A tryptophan, leading into a proline-aspartate-proline loop, is the landmark of this site on a DUF4262 domain-containing protein from Pseudomonas. Facing it is a helical minibinder of 93 residues.

Target: MSYAQEMIRDRVEKYGLAIQFAFPTEEDQGPRFAYTIGMTDIGHPELLVIGLPDELAGLVFNQVHDELRTGQRTGAELLIEKILSVPLQVHATDPVKSSAYTIQGDEYYRIRGLMPVYSQLIWPDPAGVYPHQDGFDEDMREIQPYLGIS

Starting binder: SSIIFFEIKLMLYKIFDKLIKEVRKSKDKEELKKKVVKMFKKMIKKIIKKFKKSRKEPDDDDDDDDEEEDKKKLKKLIKFAYYLMYLFFLILP

Structure prediction before any mutation:
Amino acid sequence: MSYAQEMIRDRVEKYGLAIQFAFPTEEDQGPRFAYTIGMTDIGHPELLVIGLPDELAGLVFNQVHDELRTGQRTGAELLIEKILSVPLQVHATDPVKSSAYTIQGDEYYRIRGLMPVYSQLIWPDPAGVYPHQDGFDEDMREIQPYLGIS
Amino acid sequence: SSIIFFEIKLMLYKIFDKLIKEVRKSKDKEELKKKVVKMFKKMIKKIIKKFKKSRKEPDDDDDDDDEEEDKKKLKKLIKFAYYLMYLFFLILP
Repeated sequence: MSYAQEMIRDRVEKYGLAIQFAFPTEEDQGPRFAYTIGMTDIGHPELLVIGLPDELAGLVFNQVHDELRTGQRTGAELLIEKILSVPLQVHATDPVKSSAYTIQGDEYYRIRGLMPVYSQLIWPDPAGVYPHQDGFDEDMREIQPYLGIS
Repeated sequence: SSIIFFEIKLMLYKIFDKLIKEVRKSKDKEELKKKVVKMFKKMIKKIIKKFKKSRKEPDDDDDDDDEEEDKKKLKKLIKFAYYLMYLFFLILP
């Protein structure tokens, strides 16, 4: 078991949730992103967000996880409101697209004989257009690629 | 040259991440809005300065057909800074 997998396991055991943060480097210049590990254990898709700073992503994931754990959220909602000043839409990912992002999460669940599914939380451009919609700002597609089925 | 644009992008991310931490600690939202505007202007000035510096360095890739491409890259960096500031306003009540 790798050191990264041990740290993920320890956080999931202690908190019920681990959050993976990715930041671009010279060798991997893709967008910044974050995703959860541990939601599968409570019967919910893992969450993935692209383009938000780590502190915002963590805020969103921790709040959704806490609400699910306490029963304040049922998990069937396709819209996450009242965390950011705009709604986050919940979109199932195409596994072909998301697998490039979720390497550590997929390994964590493979070892445990579980099959995670991922939902992307998407946020709108300044005109209120979401990345799956026509008219989304083309310059923002580098910041927030859409990983859903198109 | 493409490395320089990426380095500027990383610098902007770091500036933005520091600002986010300040915003989450502050209780005076109107003062923070003013700080955000000042930081955006600072980001724009840094983009322009670093872009000019990269064009002055000796570089075999700094050829004359690049002016339109350089304008596109500069515009993208300024727009990137704008989107970071937009994200900042997403967390304000």

All structures and binding effects here come from prediction, and none from laboratory measurement.

Initially, binder helix 1 runs past target F23, R32 and E55, while helix 3 covers that tryptophan, W123, and its surroundings. Each candidate makes swaps in the binder and is compared with the parent, the best design so far.

Q: What does L10H + D17Y + L87K + L92N do to the starting design?

A: Predicted affinity falls sharply. H10 loses leucine's contact with target F23, and Y17 trades a salt bridge to target R32 for a hydrogen bond. K87 bonds to the target's G51 backbone but brings charge beside W123 and P53, while N92 settles against target L84 and S85. Any of these could contribute, and the starting design stays the parent.

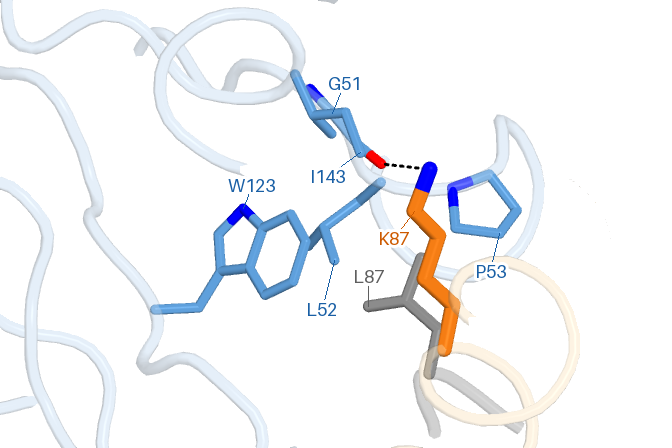
L87K near target G51, P53 and W123, with the old side chain gray, the new one orange and target residues blue. Each close-up shows one of several predicted models, with close polar atoms joined by dashes; the text counts only contacts that most of the models share.

Q: How does M43A + I91V fare?

A: Predicted affinity rises, making this the new parent. Position 43, in helix 2, has no consistent target contact before or after, and V91 meets target L56 as isoleucine did. Binder L87 gains target P53 while F16 loses it. The contacts offer no clear explanation.

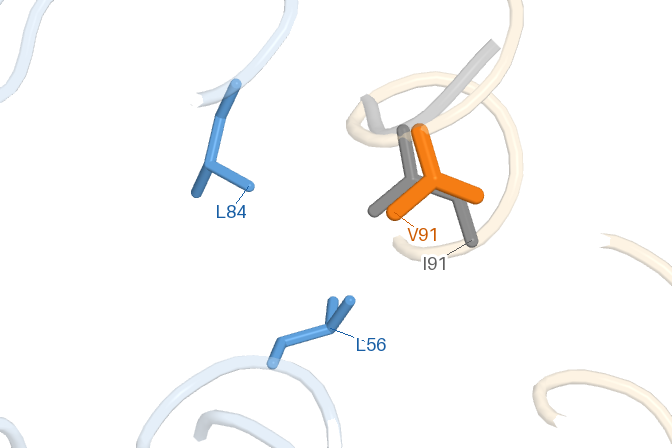
I91V beside target L56 and L84.

Q: What about F16M + F80L + F89H?

A: These swaps are expected to enhance affinity, and all are carried forward. M16 reaches target P53, which phenylalanine had stopped touching. L80 keeps the contact with target I143, and H89 keeps a backbone hydrogen bond to target S85. Flexible methionine may fit the proline ring better, though its effect is not isolated.

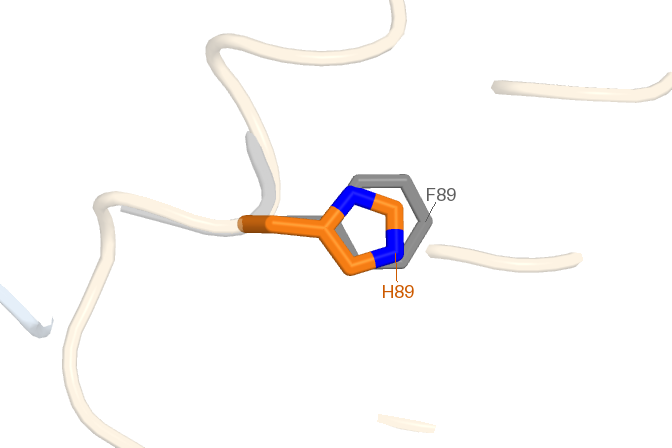
F89H, with no target residue close enough to draw.

Q: What follows from I3R + Y86W?

A: Predicted affinity is essentially unchanged, so the parent stays. R3 forms a salt bridge with target E26, which isoleucine only grazed. Binder W86 keeps tyrosine's hydrogen bond to the target's P124 backbone but loses the one to D125, and exchanges target W123 for target V86. The gains and losses may offset each other.

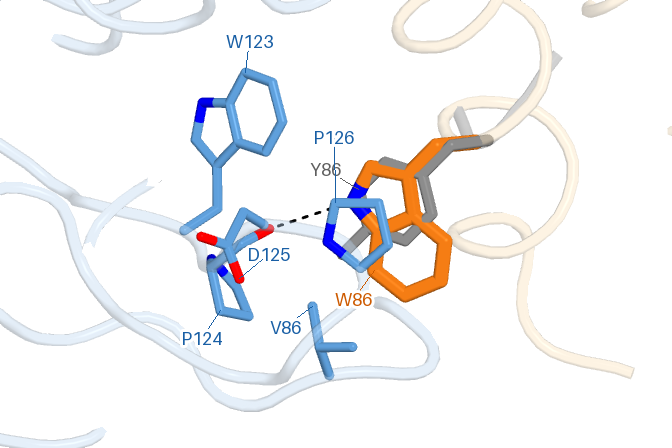
Y86W among target V86, W123, P124, D125 and P126.

Q: And R24K + K79N + Y86R + L90M?

A: Predicted affinity falls, and the swaps are dropped. K24 retains the salt bridge to target E55 but leaves L59, and neutral N79 gives up the bridge to target D139. R86 holds only target P126, where tyrosine spanned the loop. M90 moves from target W123 toward P124 and P126. Several anchors in helix 3 change together, so the cause is uncertain.

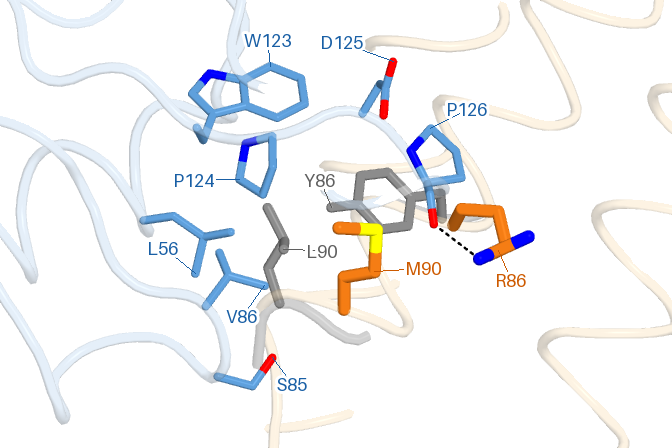
L90M + Y86R near target S85, V86, W123, P124 and P126.

Q: What does L10H + D17Y do as a pair?

A: It is expected to reduce affinity greatly and is set aside. Again H10 leaves target F23, and Y17 only hydrogen-bonds to target R32. Binder Y13 also loses target F23 and P24. The pair suffices for a large predicted loss, probably because an aromatic ring loses its nonpolar cover and an arginine its countercharge, though the shares are unknown.

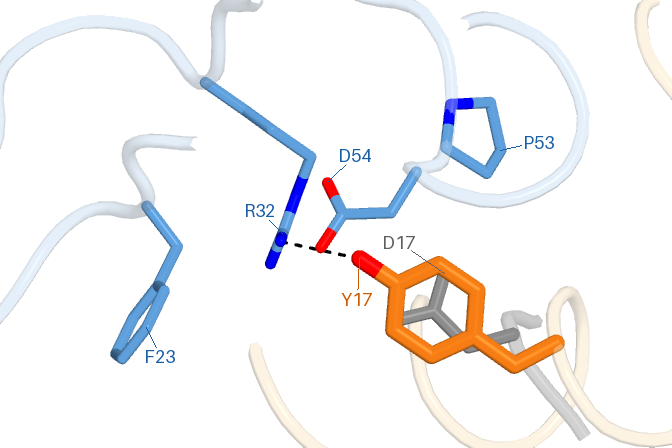
D17Y near target F23, R32 and P53.

Q: Where does F6Y + K79N + Y83F + Y86M lead?

A: Predicted affinity falls steeply, leaving the parent in place. Y6 adds a hydrogen bond to the target's E26 backbone, but N79 forfeits the salt bridge to target D139. F83, lacking a hydroxyl, loses the bond to target G51. M86 touches only target P126, without tyrosine's backbone bonds. As in the earlier candidate carrying N79, positions 79 and 86 both give up contacts, which makes them plausible causes.

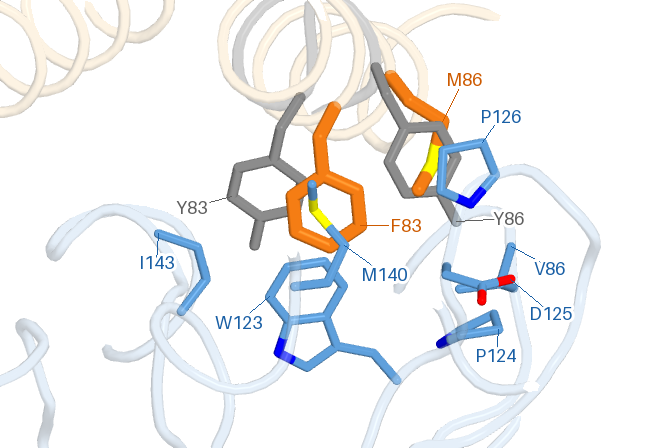
Y83F + Y86M beside target W123, P124, D125, P126 and M140.

Q: What is the effect of K21R + K79E + L87Y?

A: The set is expected to reduce affinity and is not kept. R21 turns a simple contact with target E55 into a salt bridge. E79, however, loses target D139, as like charges would suggest, and binder K76 loses target E142. Y87 leaves target P53 and bonds to the P124 backbone, while binder Y86 loses its bond to target D125, possibly through crowding.

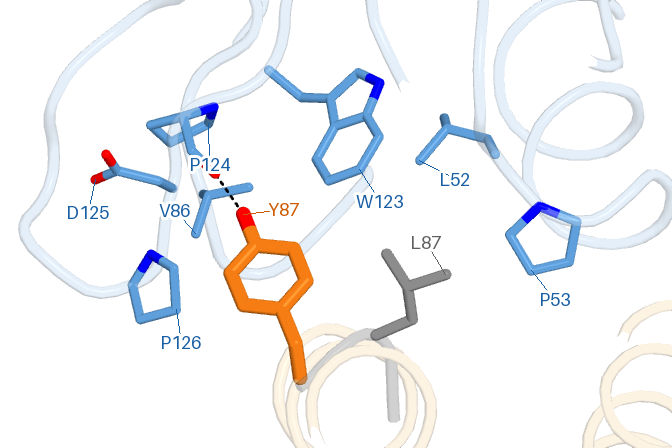
L87Y near target P53, W123, P124 and P126.

Q: How about F6Q + L80N + L87F?

A: Predicted affinity falls, so the parent stands. Q6 loses target P24 but bonds to the T25 backbone. N80 stays beside target I143 and bonds to the D139 backbone. F87 keeps target W123 while exchanging P53 for L52 and V86. The binder also repositions, bringing its E7 near the like-charged target E26. The new hydrogen bonds apparently do not compensate for the disturbed fit.

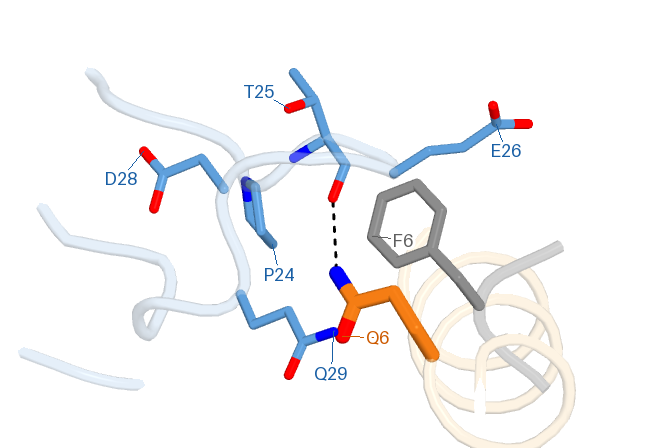
F6Q beside target P24, T25, E26 and Q29.

Q: What happens with F6P + L10I?

A: Predicted affinity holds about level, and the parent is retained. P6 touches only target Q29, abandoning P24, T25 and E26. I10 picks up exactly those residues while keeping target F23. One nonpolar side chain seems able to cover for its neighbor a helical turn away.

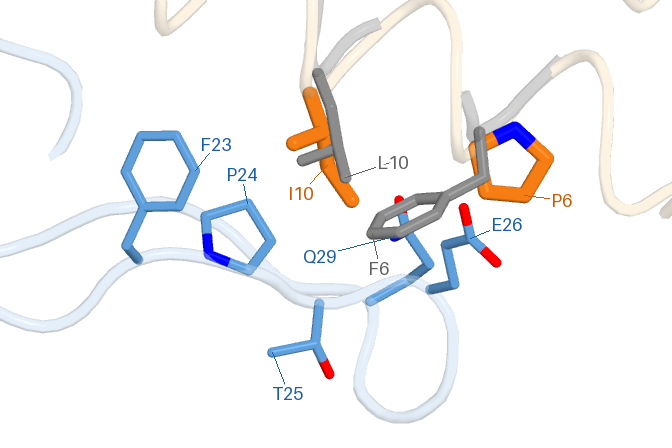
L10I + F6P along target F23, P24, T25, E26 and Q29.

Q: What comes of L10M + K76R + L90M?

A: Predicted affinity falls, and none is adopted. M10 keeps target F23 and adds P24, but R76 merely brushes target E142, where lysine made a salt bridge. M90 retains target V86 while losing W123 and the backbone bond to S85. The losses in helix 3 are the likelier explanation; even swaps that preserve charge or nonpolar character can alter the geometry.

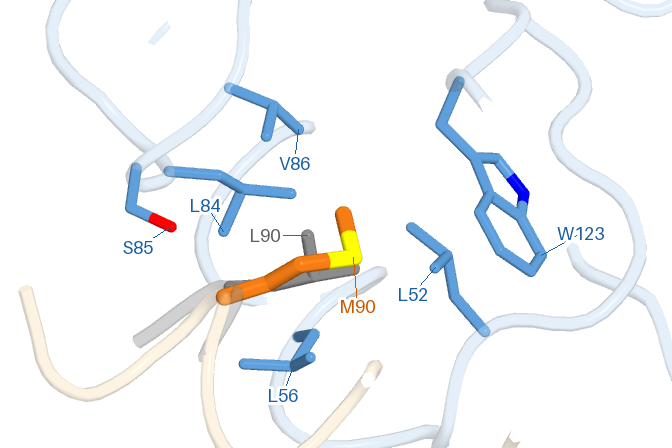
L90M near target S85, V86 and W123.

Q: How does R24K + Y86W + L92P compare?

A: No appreciable change in affinity is predicted, and the parent continues. K24 preserves the salt bridge to target E55. W86 again covers target D125 and P126 and bonds to the P124 backbone. P92 leaves target I83, L84 and S85 for L59, which position 24 has vacated. In this company, another aromatic hydrogen-bond donor appears tolerable at position 86.

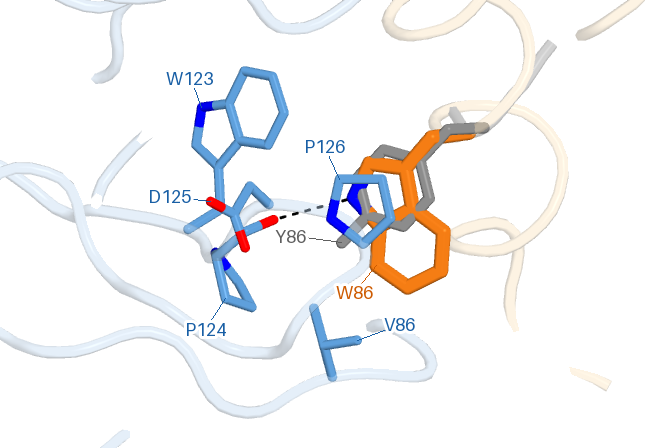
Y86W against target V86, P124, D125 and P126.

Q: What does Y83F + L90F bring?

A: It is expected to reduce affinity and is discarded. F83 keeps target W123, M140 and I143 but loses the hydrogen bond to G51. F90 scarcely reaches target S85 and V86, and both it and binder H89 lose their bonds to S85. Since the G51 bond has vanished before without a net predicted cost, a poor fit at position 90 is the stronger suspect.

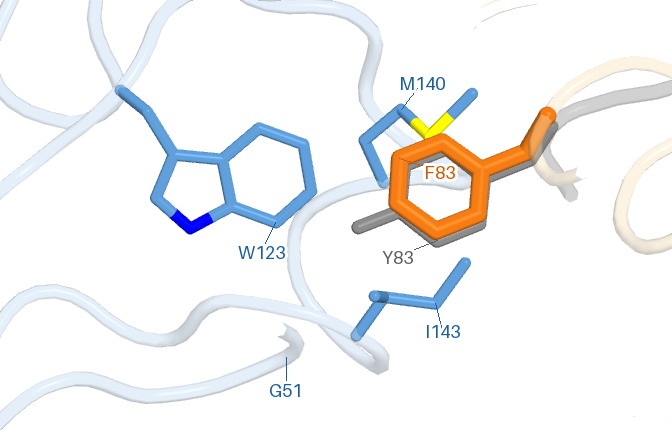
Y83F among target G51, W123, M140 and I143.

Q: And L10I + Y83N?

A: Predicted affinity stays much the same, as does the parent. I10 keeps target F23 and adds P24. N83 gives up target G51 and W123 but still meets M140 and I143. This suggests that position 83 can do without both its ring and that hydrogen bond.

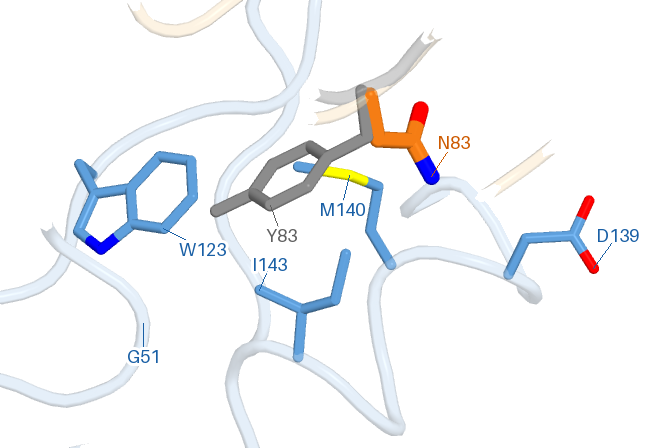
Y83N near target G51, W123, M140 and I143.

Q: What results from K73R + K79R + Y83V + L92K?

A: Predicted affinity rises, and this candidate becomes the parent. Position 73 remains without a regular target partner, and R79 preserves the salt bridge to target D139. V83 drops target G51 and W123 but keeps M140 and I143. K92 lies along target I83 and L84, as leucine did, and adds a hydrogen bond to the K82 backbone. Binder Y86 now also rests on target P124 and M140, perhaps using room freed by valine. No single swap can be credited.

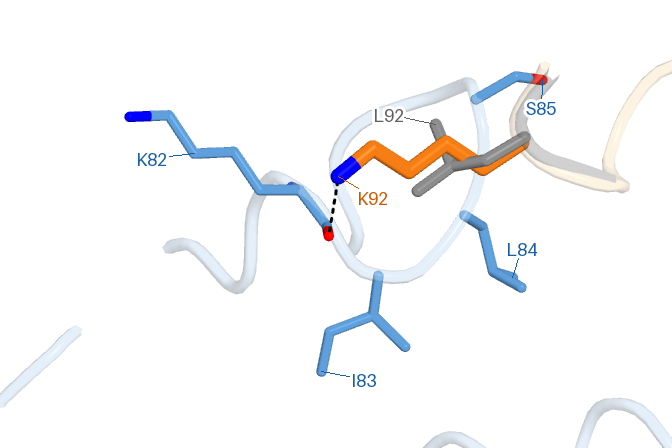
L92K alongside target K82, I83, L84 and S85.

Q: What does Y13E + Y86W do to this parent?

A: Predicted affinity falls, so neither swap stays. E13 keeps target F23 but loses R32, despite their opposite charges. W86 loses target M140 and the bond to the D125 backbone. Tryptophan was tolerated earlier, which points toward Y13E, although it may suit this parent less well.

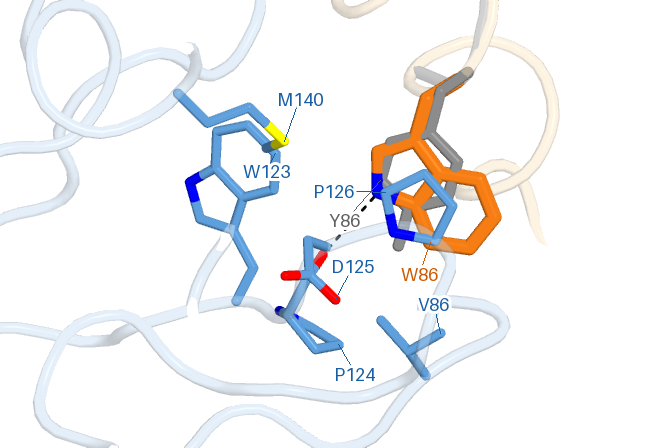
Y86W near target W123, P124, D125, P126 and M140.

Q: How does I20M + K21R + Y86L + K92F turn out?

A: It is expected to reduce affinity substantially and is dropped. M20 keeps target P53 and L56 but loses E55, which R21 only skims. L86 retains just target P126 and has no side-chain donor for the loop's backbone. F92 abandons target K82, I83 and L84. The loss at position 86 echoes the methionine candidate, but several regions lose contact at once.

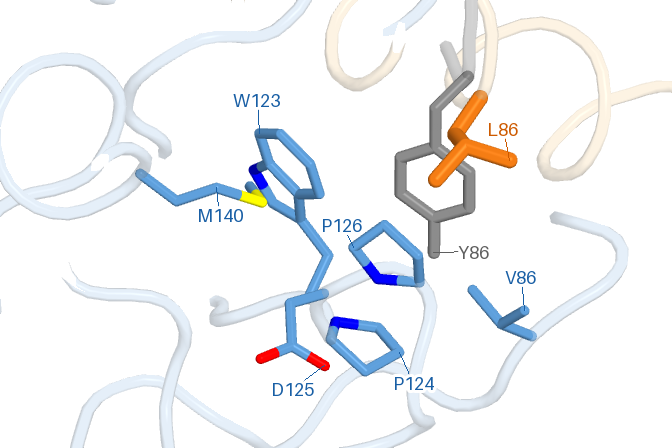
Y86L near target W123, P124, D125 and P126.

The best design overall carries F16M + M43A + K73R + K79R + F80L + Y83V + F89H + I91V + L92K. Its predicted affinity is far above the start's, and its interface is modelled with confidence.

Final binder: SSIIFFEIKLMLYKIMDKLIKEVRKSKDKEELKKKVVKMFKKAIKKIIKKFKKSRKEPDDDDDDDDEEEDKKRLKKLIRLAYVLMYLFHLVKP

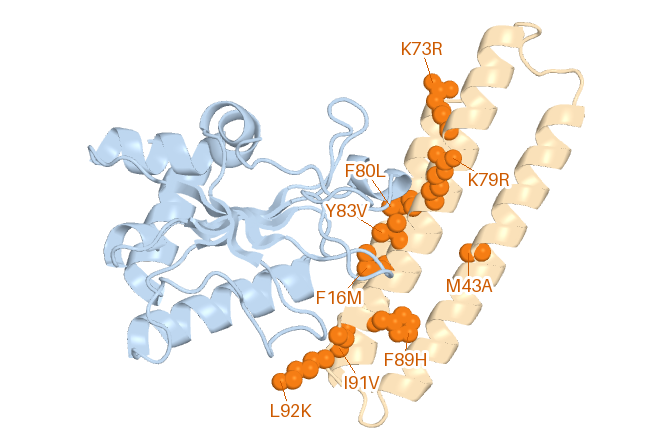
The final complex, with the target pale blue, the binder pale orange and side chains that differ from the start as orange spheres.

What does this target want, then? In binder helix 1, the predictions favor leucine or isoleucine at 10 and tyrosine at 13 against target F23, with aspartate at 17 facing target R32. Nonpolar side chains at 16 and 20 cover target P53, and a positive charge at 24 meets target E55.

In helix 3, they favor lysine at 76 and a positive charge at 79 for target E142 and D139, and modest aliphatic residues at 80 and 83 for target I143 and M140. Tyrosine at 86 both covers the target's W123 to P126 loop and bonds to its backbone. Leucines at 87 and 90 flank target W123, and lysine at 92 reaches the target's K82 backbone.

The predictions disfavor H10 with Y17, a neutral or acidic residue at 79, a nonaromatic one at 86, and the replacements tried for the leucines at 87 and 90. These preferences are inferences, because every swap was made in combination with others.